# Fitting a nanobody to a DUF2703 domain

A protein surface built mostly from loops poses an awkward chemical problem. Greasy side chains lie among charges and exposed backbone groups, and a binder must cover the former without leaving the latter short of partners. The target here, a DUF2703 domain-containing protein from Nitrospiraceae, offered such a site, with phenylalanine, proline, cysteine and leucines close to a lysine.

Target sequence: MIIEVFYFDGCPSYPKAVEQVQKVLKEERLDLSIDSVPVETHEEALAHRFLRSPTIRVNGLDIEVQARAREDFGLKCRLYQTGGILVGLPDANLIKESLRESLKE

Starting nanobody: QVQLAETGGGLVQPGGARTLSCAASESITFINYMGWYRQAPGKPRELVAEIAFVGYAEYGDSLKGRFTISRDNAANTVNLQMNNLAPEDTALYYCNAEVLTGYRYVHYWGQGTQVTVSS

Predicted starting complex, target first:
């Protein structure tokens, strides 16, 4: 199982995203490392299909199922909607569900 | 509360140049992107230019090569250099920013600054 966190340097949400994934891994009793992938140029953003920072993938699949068809790639902060509020972090439950789905494969 | 202050508008002759500036209020920790939109009478508001925190800029389709956006992250300031201005560039120019406010992102707009290219 491969867990990747894509980010741009200086994104305020990136350190918190890594912490969120680490917390979920501990709760799920998974001893896995996180591959942090810096995205430095727009060309890299296109090549990685980077849906802004942070983007989190489990076995190459975005943790947000409805985002997998999106193509708004770029070197900006990614906004996640939680209860009508736009925040820079995904809900921990999205991470947890993605990990559990990948474990069944 | 975040405020965006535009300066640099005014009357200019065709072929002339202008620099618009927008400064955000001081108590901001992070701005995702800053940019400029414009609206001419009877037309929808359209993107002129936008610049991300890392300095990557995007421009409206009809504006390539004539306009240059730059950003000073330490000063929370964005500038728009406009060259070779034509009557179709006459519009109200709005500063825009997406700002980290607490733990969420909020969009802010300036009041606008008028640029008028006289024939």
């Amino acid at each position: 199982m491969i867990i990747e966190v894509f980010y741009f340097d200086g994104c305020p949400s990136y350190p918190k995203a890594v912490e969120q994934v680490q917390k979920v891994l501990k709760e799920e009793r998974l001893d896995l490392s996180i591959d942090s992938v810096p995205v430095e140029t727009h060309e890299e953003a296109l090549a990685h299909r980077f849906l802004r920072s942070p983007t989190i993938r489990v076995n190459g699949l975005d943790i947000e199922v409805q985002a997998r068809a999106r193509e708004d790639f770029g070197l900006k902060c990614r906004l996640y909607q939680t209860g009508g509020i736009l925040v820079g972090l995904p809900d921990a439950n999205l991470i947890k569900e993605s990990l559990r789905e990948s474990l069944k494969e | 509360q975040v405020q965006l202050a535009e300066t640099g508008g005014g009357l200019v002759q065709p072929g002339g140049a202008r620099t618009l500036s927008c400064a955000a209020s001081e108590s901001i920790t992070f701005i995702n992107y800053m940019g400029w939109y414009r609206q001419a009478p009877g037309k929808p508001r359209e993107l002129v230019a936008e610049i991300a925190f890392v300095g990557y800029a995007e421009y409206g389709d009809s504006l390539k090569g004539r306009f240059t956006i730059s950003r000073d992250n330490a000063a929370n300031t964005v500038n728009l250099q406009m060259n070779n201005l034509a009557p179709e560039d006459t519009a109200l120019y709005y500063c825009n920013a997406e700002v980290l406010t607490g733990y969420r992102y909020v969009h802010y707009w300036g009041q606008g600054t008028q640029v008028t290219v006289s024939s």

All structures and binding changes described here came from computational prediction, and none was observed experimentally. Residues are numbered sequentially along each chain, without an antibody numbering scheme. Every mutation was made in the binder, and each trial was compared with the parent sequence, meaning the best design up to that point.

At the start, the binder's CDR1 lay against target F8, P12, K76 and C77. CDR2 reached target F8, H42 and L75, and its E50 formed a salt bridge with target K76. CDR3 touched target P12, C77 and L79 and ran along the strand from I85 to V87.

## CDR3 along the target strand

Trial 1 introduced Y105R, and the predicted effect was strongly negative. Binder Y105 had rested against target C77 and L79 while its backbone hydrogen-bonded to that of L86. The variant could not be placed reliably, perhaps because a charged group suited these nonpolar neighbours poorly.

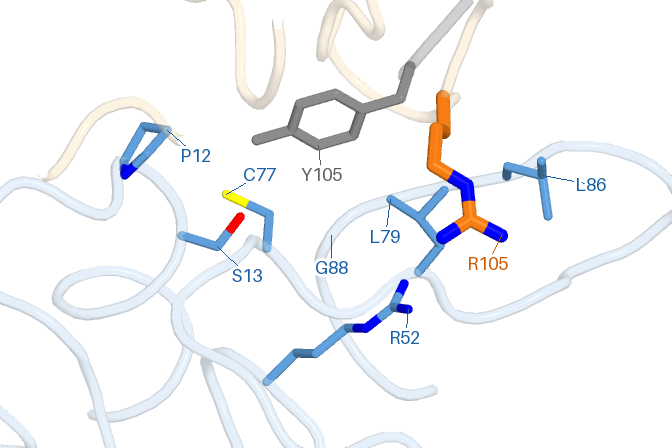
Y105R overlaid on the parent's pose near target C77, L79 and L86, with the old side chain gray, the new one orange and target residues blue. Each close-up shows one of several predicted models, with close polar atoms joined by dashes; only those that persist from model to model count as bonds in the text.

In trial 2, Y105V made the modelled interaction much weaker. Again no dependable binding arrangement emerged, so a nonpolar side chain was not sufficient. Valine branches right beside the backbone, which may have been awkward where the two main chains met.

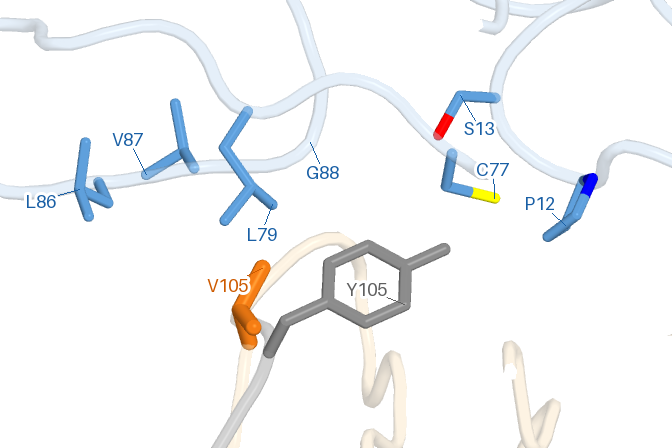
Y105V beside target C77, L79 and L86.

Trial 3 combined Y105A with V106R and was predicted to be advantageous. Binder A105 gave up target C77 but touched L79 and L86 and kept the backbone hydrogen bond, while position 106 made no lasting contact before or after. Elsewhere, binder L100 moved from target P12 to C77, and binder Y103 gained contact with target S13 and a backbone hydrogen bond to G88. Removing the ring may have let CDR3 settle differently, although the two mutations were not separated. Both entered the parent sequence.

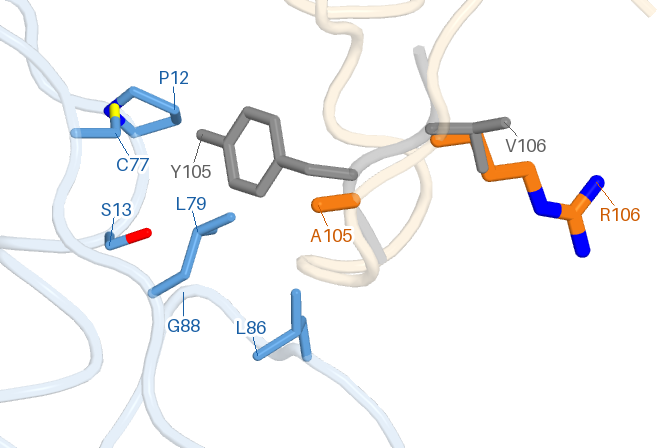
The Y105A, V106R variant near target C77, L79, L86 and G88.

## Around target K76, G88 and H42

Trial 4 paired N32E with Y33R in CDR1, with a large negative predicted effect. Binder N32 had touched target K76 and C77 and hydrogen-bonded to the C77 backbone, and binder Y33 had leaned on K76. The variant's position was left uncertain. Glutamate may have been too long, or arginine may have repelled the lysine.

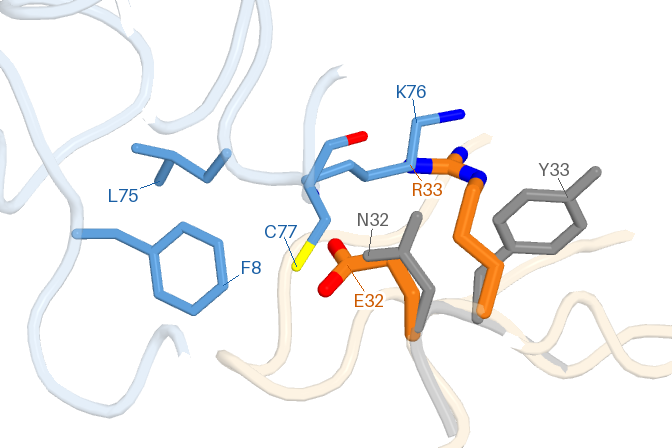
N32E and Y33R overlaid on the parent's pose beside target K76 and C77.

E98D and Y103H, tested together in trial 5, were predicted to be tolerated, with little change either way. Binder position 98 only grazed target L79 with either acid. Binder Y103 had lain against target S13, K16 and L89. Histidine lost K16 but hydrogen-bonded to S13 and retained both L89 and the backbone bond to G88, suggesting that a smaller ring could do similar work. The parent sequence was kept.

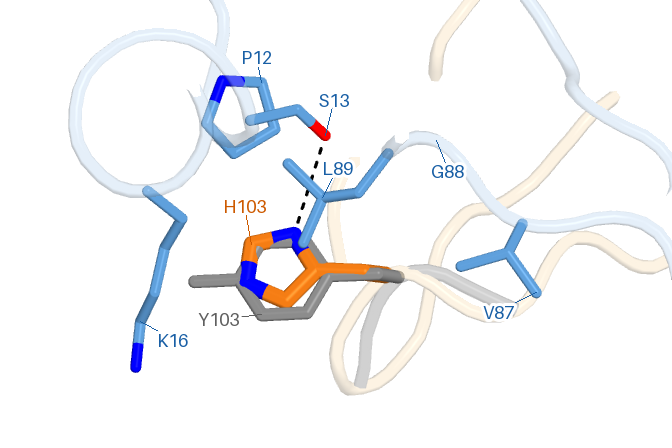
Y103H among target S13, K16, G88 and L89.

With Y56K and Y103S in trial 6, the modelled interaction became far weaker. In CDR2, lysine still touched target H42 but lacked the hydrogen bond that tyrosine had made to it. Binder S103 kept only the backbone bond to target G88, losing S13, K16 and L89. Either loss could have mattered.

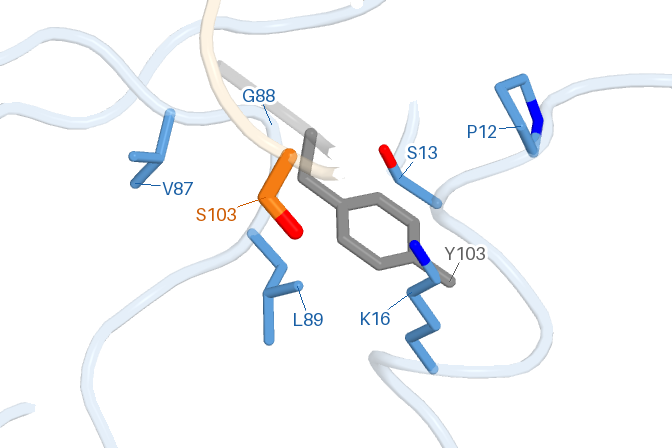
Y103S near target S13, K16, G88 and L89.

## The nonpolar surface around target C77 and L75

Trial 7 made the CDR3 mutation L100Y, which was predicted to be very damaging. Leucine had touched target C77, and tyrosine reached both C77 and L79. The contacts did not explain the result, a reminder that touching more residues need not mean fitting better.

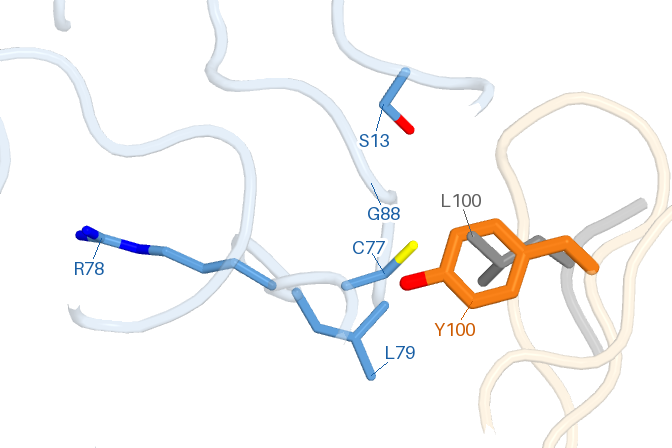
L100Y beside target C77 and L79.

The predicted effect of V54T in trial 8 was negative. Like valine, threonine at this CDR2 position contacted target F8 and L75, and it added a hydrogen bond to the L75 backbone. Meanwhile, binder Y56 gained contact with target K76 and lost its hydrogen bond to H42. The new bond may not have repaid that shift, or the cost of removing water from a hydroxyl between two greasy residues.

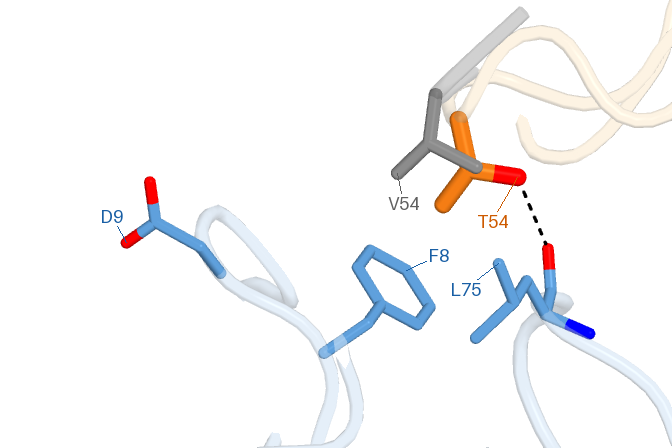
V54T next to target F8 and L75.

## Binder position 32 and the target backbone

Trial 9 tested N32F, and the modelled interaction weakened sharply. No trustworthy complex was obtained. Phenylalanine could not supply asparagine's side-chain hydrogen bond to the backbone of target C77, and its ring was probably too bulky for the space.

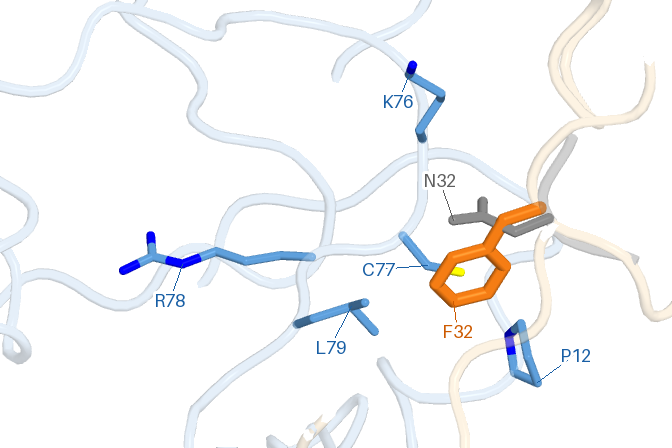
N32F overlaid on the parent's pose near target K76 and C77.

Trial 10 tested N32D, and the modelled interaction grew stronger. Aspartate, almost identical to asparagine in shape, preserved the contacts with target K76 and C77 and the hydrogen bond to the C77 backbone. Its negative charge near K76 was a plausible source of the gain, though no new salt bridge appeared. D32 was carried into the parent sequence.

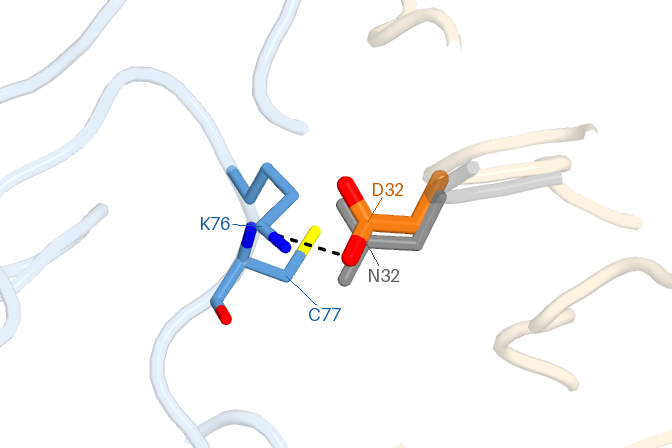
N32D beside target K76 and C77.

## CDR1 and CDR2 facing target F8 and L75

Trial 11 joined T29V to A52V, and the pair was predicted to be highly damaging. Binder T29 had made no persistent contact, and binder A52 had only brushed target L75 and K76. The variant had no well-defined placement, and this trial alone could not assign the blame.

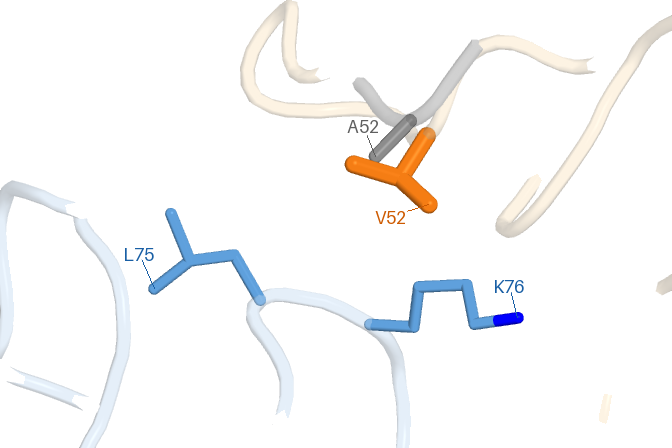
A52V from the double mutant, overlaid on the parent's pose near target L75 and K76.

A52V by itself, in trial 12, also had a strongly negative predicted effect. The placement was again unreliable, so this mutation was enough to cause such a loss without T29V. Alanine's light contact with target L75 and K76 probably marked a tight space with no room for two more methyl groups.

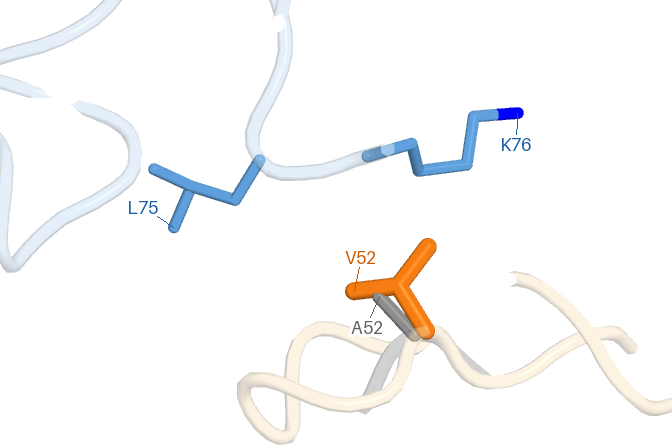
A52V alone, overlaid on the parent's pose near target L75 and K76.

In trial 13, F30W and F53Y left the modelled interaction much weaker. Binder F30 had nestled against target F8, P12 and C77, while binder F53 had skimmed target F8, D9 and G10. The variant could not be positioned with confidence. Both mutations enlarged a ring and added a polar group, and either might have spoiled a close fit.

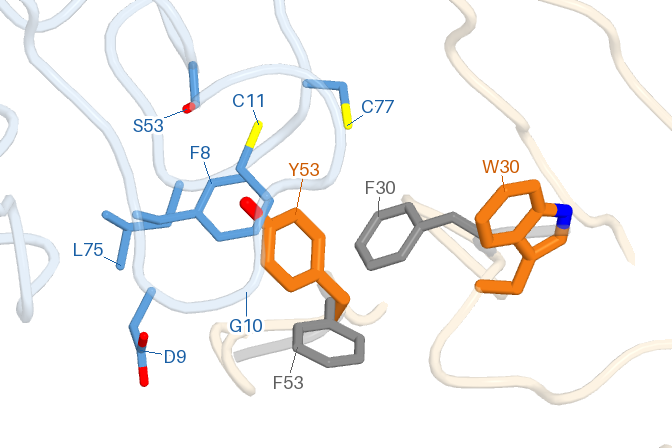
F30W and F53Y overlaid on the parent's pose near target F8, D9, G10 and C77.

Trial 14 made F30T, which was predicted to be severely damaging. No credible arrangement was found here either. A short, polar threonine presumably could not span target F8, P12 and C77 as the phenyl ring had.

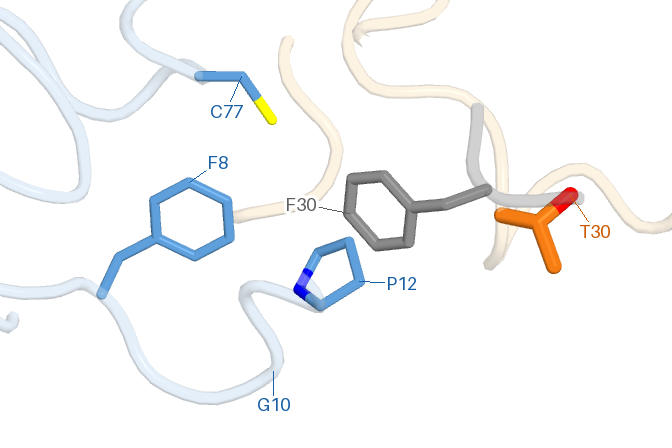
F30T overlaid on the parent's pose among target F8, P12 and C77.

## Side chains near target L79 and K76

For E98R with A105G in trial 15, the predicted effect was roughly neutral. Binder R98 made fuller contact with target L79 than glutamate had, while binder G105 lost L79 but kept the backbone bond to L86. Binder E58 also gained a salt bridge with target K76. Gains and losses may have cancelled, and the parent sequence stayed as it was.

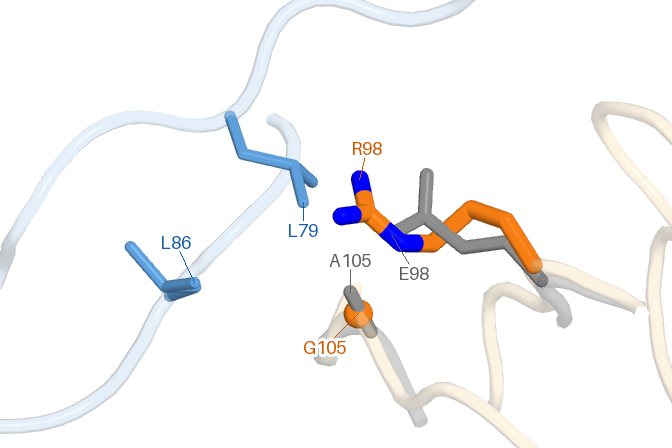
A105G and E98R near target L79 and L86.

Trial 16 combined D32T with E50N, and the modelled interaction became far weaker. Binder D32 had bonded to the backbone of target C77, and binder E50 had formed a salt bridge with target K76. The variant lacked a reliable binding mode. Removing both acids near the lysine was a likely cause, but their separate shares remained unknown.

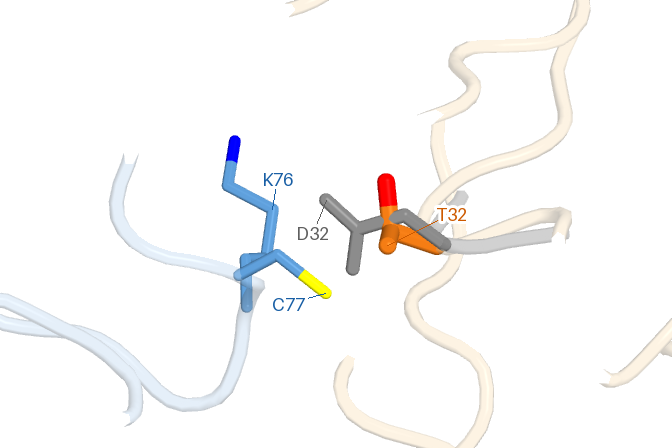
D32T overlaid on the parent's pose beside target K76 and C77.

## Across the three binding loops

L100R and Y103N, in trial 17, had a large negative predicted effect. The nanobody adopted a different pose. Binder position 100 left target C77 and lay against R70, bringing like charges together, while position 103 exchanged target S13, K16, G88 and L89 for A69. The two polar replacements apparently could not sustain the original CDR3 packing.

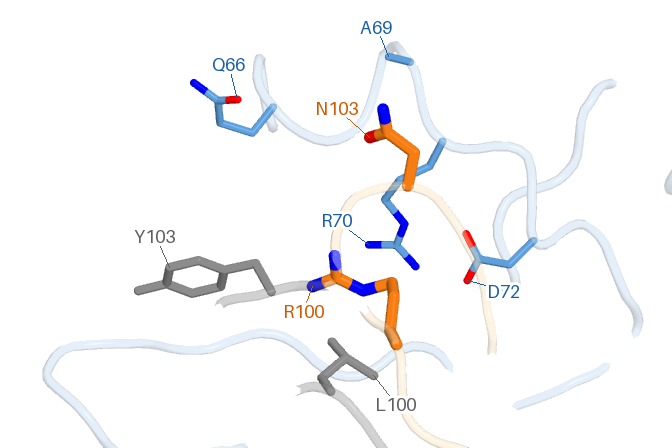
Y103N and L100R near target A69 and R70, with the parent binder overlaid on the new pose.

Trial 18 paired V54M with E98F and was predicted to be very damaging. Binder V54 had fitted against target F8 and L75, whereas binder E98 had scarcely reached target L79. The variant's placement was uncertain. A longer methionine may have crowded its neighbours, but the new phenylalanine could equally have been responsible.

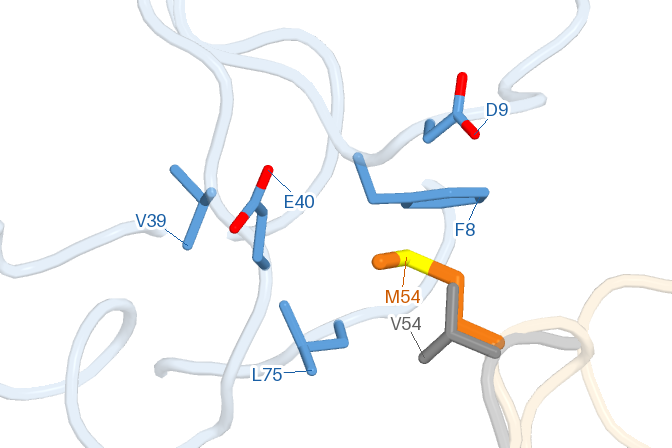
V54M overlaid on the parent's pose near target F8 and L75.

In trial 19, the predicted effect of I28G with R104V was positive. Binder position 28, in CDR1, had no stable target contact in either form. Binder R104 had rested on target I85, and valine only grazed I85 and L86, so the contacts did not account for the gain. Glycine may have eased the shape of CDR1, or valine may have favored an extended CDR3 backbone. Both mutations were retained.

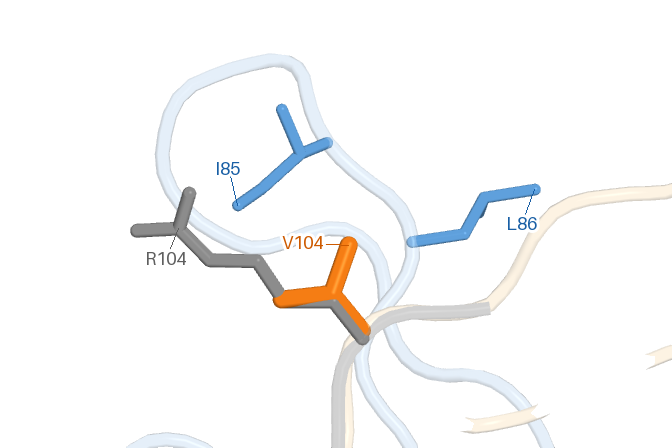
R104V beside target I85 and L86.

## What this target wants from a binder

The best design overall carried I28G, N32D, R104V, Y105A and V106R. Its predicted binding was much stronger than that of the starting nanobody, and its interface was modelled with confidence.

Final nanobody: QVQLAETGGGLVQPGGARTLSCAASESGTFIDYMGWYRQAPGKPRELVAEIAFVGYAEYGDSLKGRFTISRDNAANTVNLQMNNLAPEDTALYYCNAEVLTGYVARHYWGQGTQVTVSS

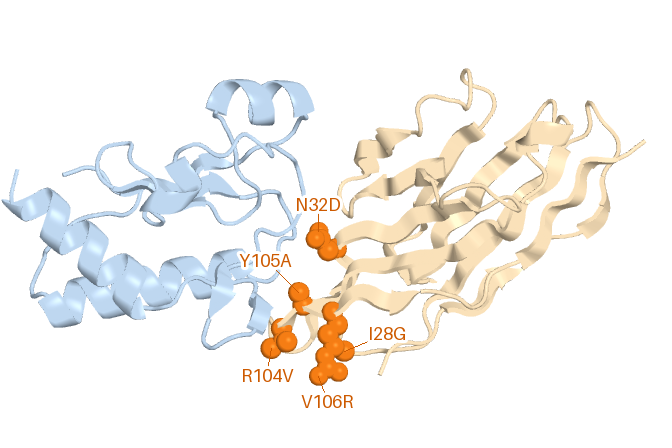
The whole final complex, with the target pale blue, the binder pale orange and side chains that differ from the start shown as orange spheres.

The predictions favored closely fitted nonpolar groups over the target's greasy surface: binder F30 against target F8, P12 and C77, binder V54 against target F8 and L75, and binder L100 against target C77. In the final model, binder F53 also covered target F8 and G10, and binder Y56 rested on target H42.

Around target K76, they favored short, acidic D32 bonded to the C77 backbone, accompanied by the salt bridge from binder E50 and the ring of binder Y33. Along CDR3, they favored backbone hydrogen bonds from binder positions 103 and 105 to target G88 and L86. A ring at 103, tyrosine or histidine, and a small residue at 105 suited this arrangement, although both preferences rested on paired mutations.

The clearest changes to avoid, each predicted to weaken binding on its own, were valine at binder position 52, threonine at 30 or 54, phenylalanine at 32, tyrosine at 100, and arginine or valine at 105. Removing both acids near target K76 was also disfavored. Overall, the predictions favored side chains matched to the available space and charge, and an extra contact or hydrogen bond did not guarantee a gain.